# Minibinder substitutions against a Clostridium pyridoxamine 5'-phosphate oxidase N-terminal domain-containing protein

Target sequence: MDICKYRKLYTNEITSIINTKKICNLGSINSGVADITPMWYIFESDNDNNLSFYFINMNDEVNLKNLKETDKVCIAFENYILDFYMGAYQSVTAHGTVHLVTDFSEKEYILGKFRKKYSIEECQKKTSGFTYIKVFIDDISGRQY

Starting binder: MRIEGLTEEEKEEYLTILVKIKAAAKLAEEIKGESPELERMAAERMRELLRALSDFVERVDNR

Here is the predicted structure of the unmutated complex.
């Protein structure tokens, strides 16, 4: 099979991949070093079809604390499809811009989404010291091979 | 190659290649043993990405 051939994923296929995964790969450049970290995330589309990712430093991800307002990041997913006669794999790549979340109501909203998605008990750890990040997606694309 | 010497566009390209390599490596681990065809596809994808990285570094070093 020729791995160099691919088709572009439709928007609904990209969204389906993102919404079924538990971990993304978040890439940033910090002090001249590329840092790529597996992260829990929340993915949302707003009323104007703007796409965003949310991150919270819940597992002591040191690099998340180093992100600054307006930093550029890359977010990637991988997936495979296996049926009884053929396998295929899919790749999603998004580029976005960092926004530091400081508003209390927005933090509570984001935390609620994380607790629901990852089934987190509310009493385990103080969350007021966490870093909350919103990434506005500048572009997103996907391929299937 | 020095990351601080890259233009903003070059930094984005570099980061994108590295994130894709990480994602492809994770996929290769997840599919290990599932299908010889899928394993071959994942290996070929990794070779393609590593060549893209090598080509990128070469372009930057030669400008």
């Amino acid at each position: 099979m020729d791995i160099c051939k691919y088709r572009k994923l439709y928007t609904n296929e990209i969204t389906s991949i993102i919404n079924t995964k538990k971990i993304c790969n978040l890439g940033s450049i910090n002090s001249g070093v590329a840092d790529i970290t597996p992260m829990w995330y929340i993915f949302e589309s707003d009323n104007d079809n703007n796409l965003s990712f949310y991150f919270i430093n819940m597992n002591d991800e040191v690099n998340l604390k180093n992100l600054k307002e307006t930093d550029k990041v890359c977010i990637a997913f991988e997936n495979y499809i296996l049926d009884f006669y053929m396998g295929a794999y899919q790749s999603v790549t998004a580029h976005g811009t960092v926004h530091l979340v400081t508003d209390f109501s927005e933090k509570e909203y984001i935390l609620g989404k994380f607790r629901k998605k990852y089934s987190i008990e509310e009493c385990q750890k103080k969350t007021s010291g966490f870093t909350y990040i919103k990434v506005f997606i500048d572009d997103i694309s996907g391929r299937q091979y | 190659m020095r990351i601080e010497g890259l233009t903003e566009e070059e930094k984005e390209e570099y980061l994108t290649i590295l994130v894709k390599i990480k994602a492809a490596a994770k996929l290769a681990e997840e599919i290990k043993g599932e299908s010889p065809e899928l394993e071959r596809m994942a290996a070929e994808r990794m070779r393609e990405l590593l060549r893209a990285l090598s080509d990128f570094v070469e372009r930057v070093d030669n400008r």

The site on this Clostridium protein is formed mostly by β-strands. Helix 1 of the 63-residue binder runs from target I29 and H95, across C74 and A76, to E78 and Y80. A loop leads into helix 2, which lies against target Y89 and Y145. All structures and effects on binding here come from computational prediction, not measurement. Each design makes one substitution in the current lead, initially the starting binder.

## The two helices

The binder is changed by L18I in helix 1, and the predicted result is severely impaired binding. Binder L18 only grazes target A34 and I36, yet with isoleucine the complex cannot be modelled with confidence. Branching next to the backbone may suit this helical position poorly, but such light contacts do not explain so large an effect.

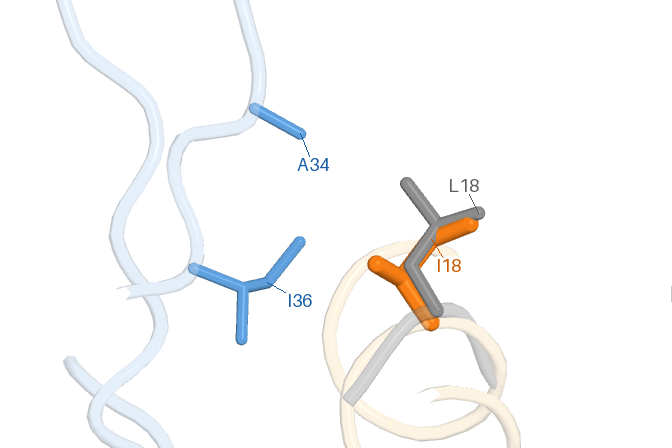
L18I overlaid on the earlier design's pose near target A34 and I36, with the old side chain gray, the new one orange and target residues blue. These views use one predicted model apiece and draw its polar contacts as dashes; some don't hold up in repeat predictions, and the text doesn't count them.

For this binder, E37L in helix 2 is predicted to hinder binding greatly. The glutamate just brushes target M86, and the leucine variant has no reliable pose. Replacing a charge with a hydrophobic group could upset the start of the helix, although the contacts leave the cause open.

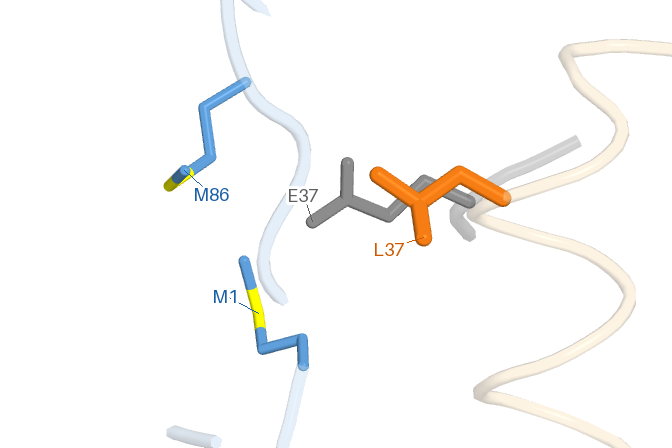
E37L overlaid on the earlier design's pose, with target M1 and M86.

If K20H is introduced into helix 1, binding is expected to improve greatly. The lysine simply rests on target T93, whereas the histidine packs against target A76 and hydrogen-bonds to target E78 and T93. Its compact ring can both donate and accept hydrogen bonds, which probably suits this partly polar patch. Binder I3 and E44 lose some packing, but K20H becomes the current lead.

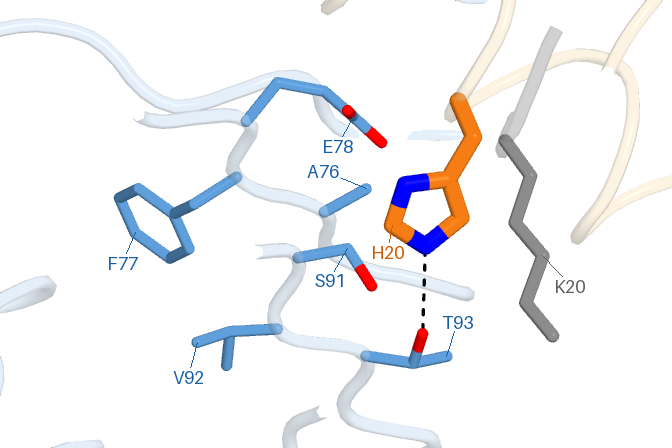
K20H beside target A76, E78 and T93.

## Around target Y80 and H95

Judged against the current lead, the I31V variant's predicted hold on the target is neither firmer nor looser. Both side chains, at the end of helix 1, lie against target Y80, so the smaller valine appears sufficient. Helix 2 gains contacts with target Y80, L82 and Y89 while giving up packing on Y145. The lead keeps I31.

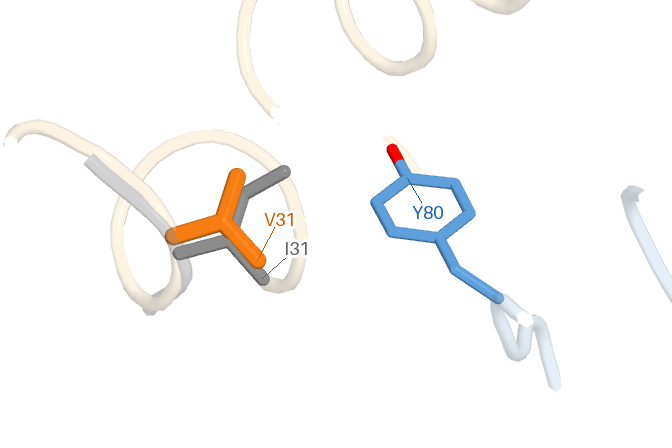
I31V beside target Y80.

Following E12D, the binder is predicted to bind about as strongly as before. Early in helix 1, the glutamate packs against target H95, which the shorter aspartate hardly reaches. That packing may matter little, or a new contact between binder A42 and target Y80 may compensate. The substitution is not carried forward.

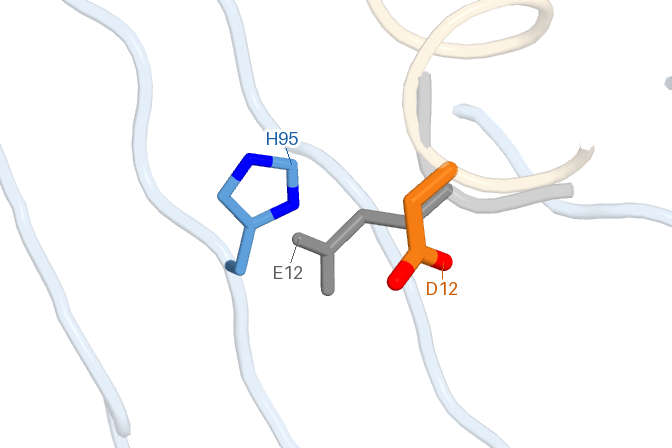
E12D beside target H95.

L27F seems to diminish affinity in the modelled complex. In helix 1, the leucine nestles among target E78, N79, Y80 and Y89. Phenylalanine retains only Y80, and binder I31 loses its own contact with that tyrosine. The rigid ring probably fits this hollow less well than leucine, which stays.

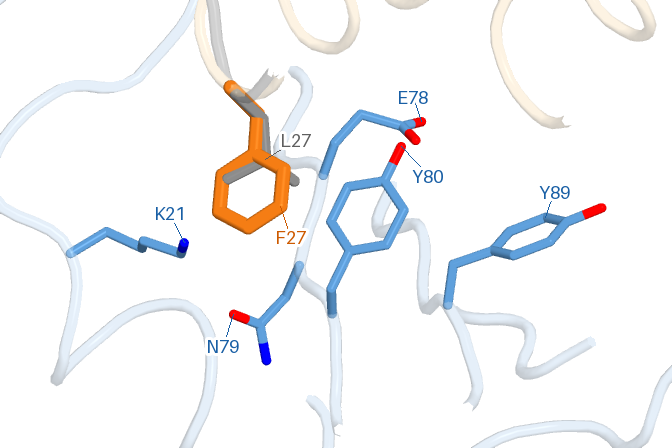
L27F among target E78, N79, Y80 and Y89.

The binder's loop is changed by E34Y, with no net effect on predicted binding. The glutamate's hydrogen bond to target Y80 gives way to a glancing contact, while binder K22 gains a hydrogen bond to the backbone of target I36. The loop's hydrogen bond appears dispensable, and an aromatic ring offers no evident advantage. The lead is unchanged.

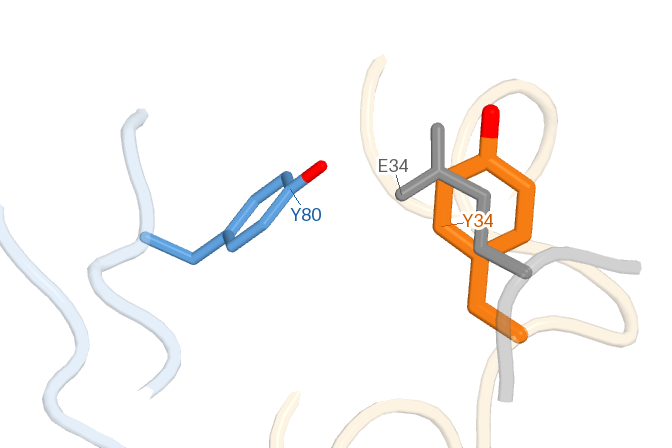
E34Y beside target Y80.

## The middle of helix 1

For this binder, A24K is predicted to hinder binding. Alanine sits against target E78, and lysine keeps that contact while adding a salt bridge. Further along the helix, however, binder L15 and T16 come away from target C74, and binder V19 from target N25. The longer side chain may shift the helix at a cost that neither the charge pair nor other new contacts repay. A24 stays.

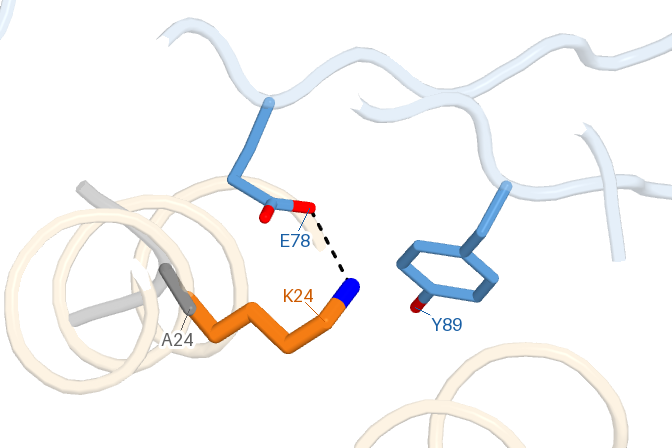
A24K near target E78 and Y89.

If K26M is introduced, binding to the target is expected to improve. The lysine has no consistent partner, but methionine packs against target P38, and binder K22 gains contact with target N25. A flexible, uncharged side chain is a plausible match for the nonpolar proline ring. K26M joins K20H in the current lead.

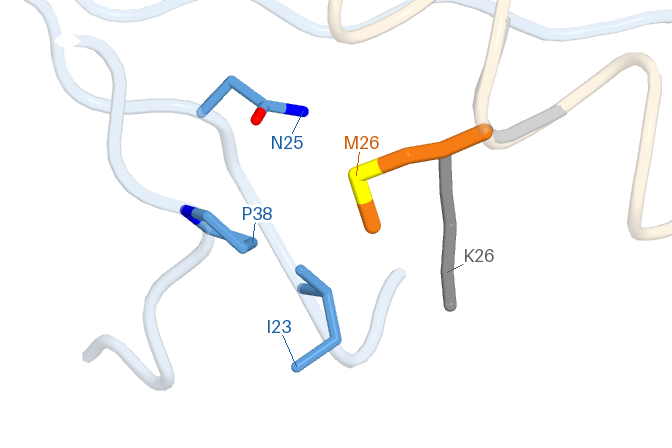
K26M near target I23, N25 and P38.

Against this lead, the L18D variant's predicted hold on the target is far looser. Binder L18 now packs against target I36, and aspartate leaves no dependable pose. A charge is poorly suited to that nonpolar neighbor, but isoleucine also fares badly here, so leucine's shape or its preference for helices probably counts too. L18 is retained.

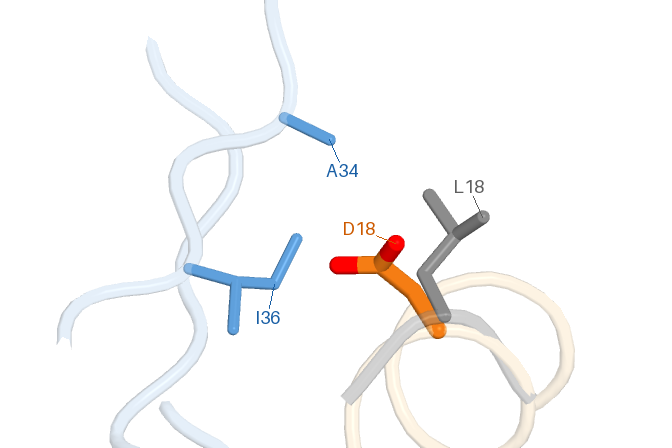
L18D overlaid on the earlier design's pose, with target A34 and I36.

## The Y80 and T93 patches

Following I31M, the binder is expected to bind about as strongly as before. Methionine lies against target Y80 just as isoleucine does, with no other contacts changing. Together with the valine design, this suggests that the position accepts nonpolar side chains of several shapes. I31 remains in the lead.

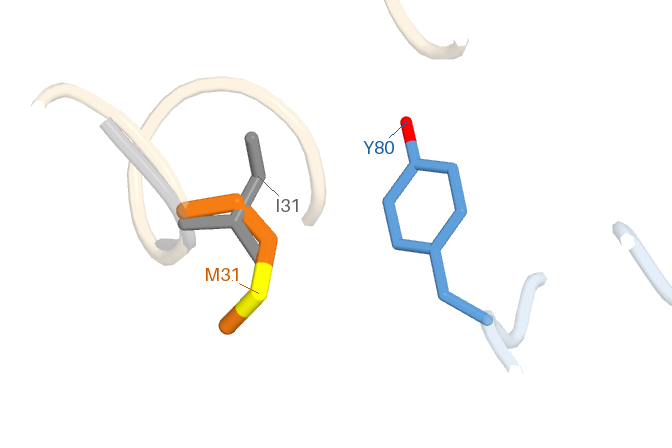
I31M beside target Y80.

L38N seems to leave predicted affinity intact. In helix 2, the leucine packs against target Y80 and L82. Asparagine gives up L82 but stays on Y80 and hydrogen-bonds to it, and binder R45 gains a hydrogen bond to target Y145. These gains may offset the packing lost by binder I3, L27 and I31. The substitution is not adopted.

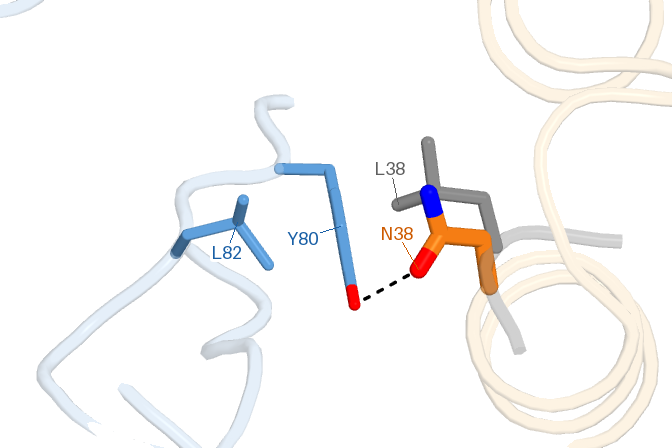
L38N near target Y80 and L82.

The binder is changed by H20F, and a severe impairment of binding is predicted. Histidine rests on target A76 and hydrogen-bonds to target E78 and T93, while the phenylalanine variant cannot be placed confidently. Its larger ring lacks the nitrogens needed for those bonds, suggesting that a ring alone is not enough. H20 stays.

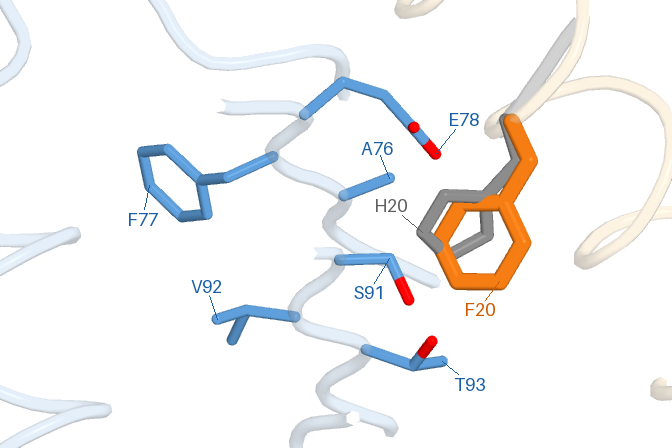
H20F overlaid on the earlier design's pose, with target A76, E78 and T93.

For this binder, E34K is predicted to help binding. In the current lead, the loop glutamate no longer has a stable target contact, whereas lysine packs against target Y80. Binder E30 also reaches that tyrosine, H20 adds packing on target T93, and binder L38 replaces M41 against target G87. Lysine's flexible chain and positive charge may suit the aromatic ring better than glutamate or the earlier tyrosine. E34K is carried forward.

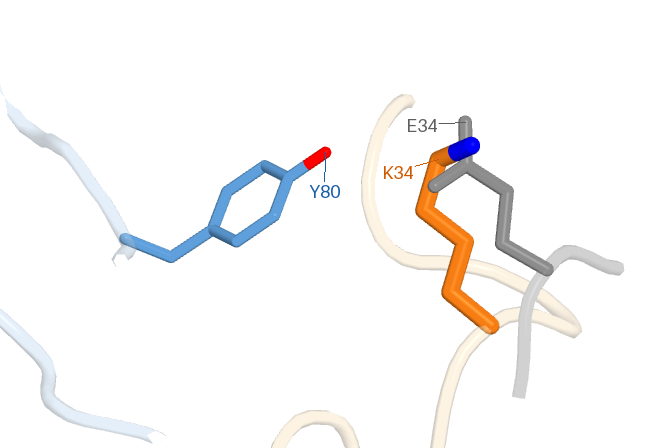
E34K beside target Y80.

## Along helix 1

If Y14H is introduced, binding to the target is expected to weaken. The tyrosine only skims target I29 and A34, and histidine makes no lasting contact. Despite some gains elsewhere, packing is lost between binder I3 and target I29, binder L18 and target I36, and binder K22 and target N25. The larger tyrosine may help position its neighbors, and it is kept.

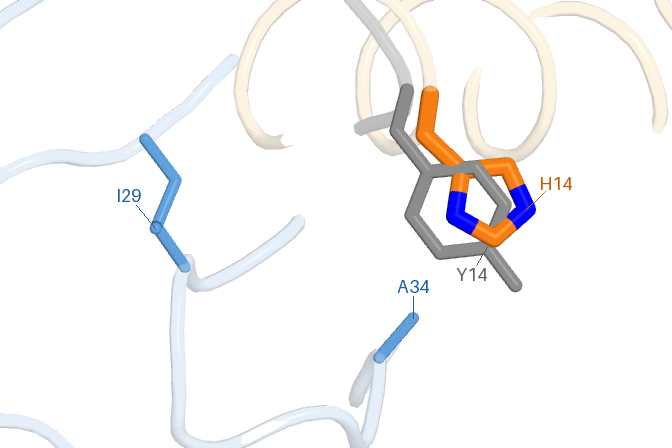
Y14H near target I29 and A34.

Judged against the current lead, the H20K variant's predicted hold is looser. Restoring the original lysine keeps the packing on target T93 but forfeits contact with A76 and the hydrogen bonds to E78 and T93. New contacts from binder A23 and R45 apparently do not make up the difference. This supports a specific role for histidine, which remains.

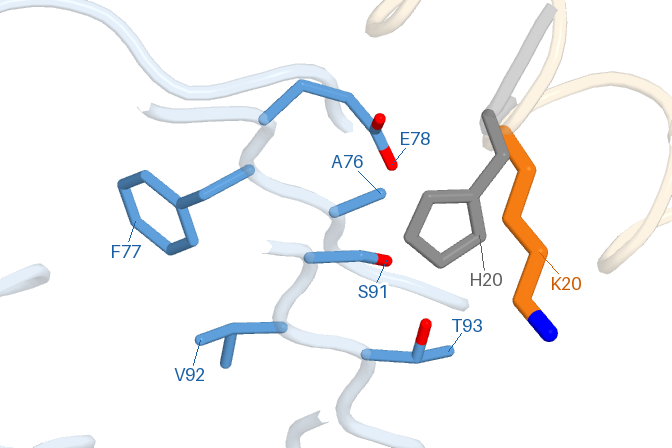
H20K beside target A76, E78 and T93.

## The assembled interface

The best design overall carries K20H, K26M and E34K, and is predicted to bind far better than the starting binder, with a confidently modelled interface.

Final binder: MRIEGLTEEEKEEYLTILVHIKAAAMLAEEIKGKSPELERMAAERMRELLRALSDFVERVDNR

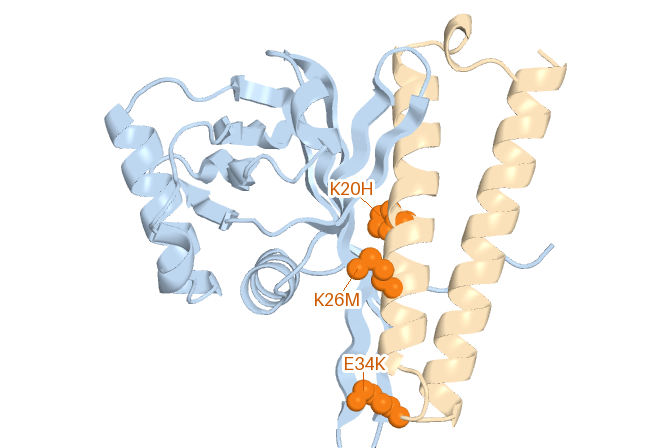
The final complex, with the target pale blue, the binder pale orange and side chains that differ from the start as orange spheres.

The predictions favor a closely seated helix 1. Binder L15 and V19, neither of which is varied here, supply nonpolar packing around target I29, I36 and C74. Histidine at binder position 20 gives the largest predicted gain, joining target E78 and T93 through hydrogen bonds. Methionine is favored at binder position 26 against target P38, as is leucine at 27 beside target Y80 and Y89.

Around target Y80, the predictions favor lysine at binder position 34 and tolerate isoleucine, valine or methionine at 31 and leucine or asparagine at 38. Binder position 12 accepts either acidic residue. In helix 2, the unvaried M41 and R45 cover target Y89 and Y145, with R45 also forming a salt bridge to target E78.

The predictions disfavor phenylalanine at binder position 20 or 27, and lysine at 20 or in place of the small A24, even when the latter adds a salt bridge. They also favor keeping binder Y14, L18 and E37: each makes only modest contact with the target, yet every replacement tried lowers predicted binding.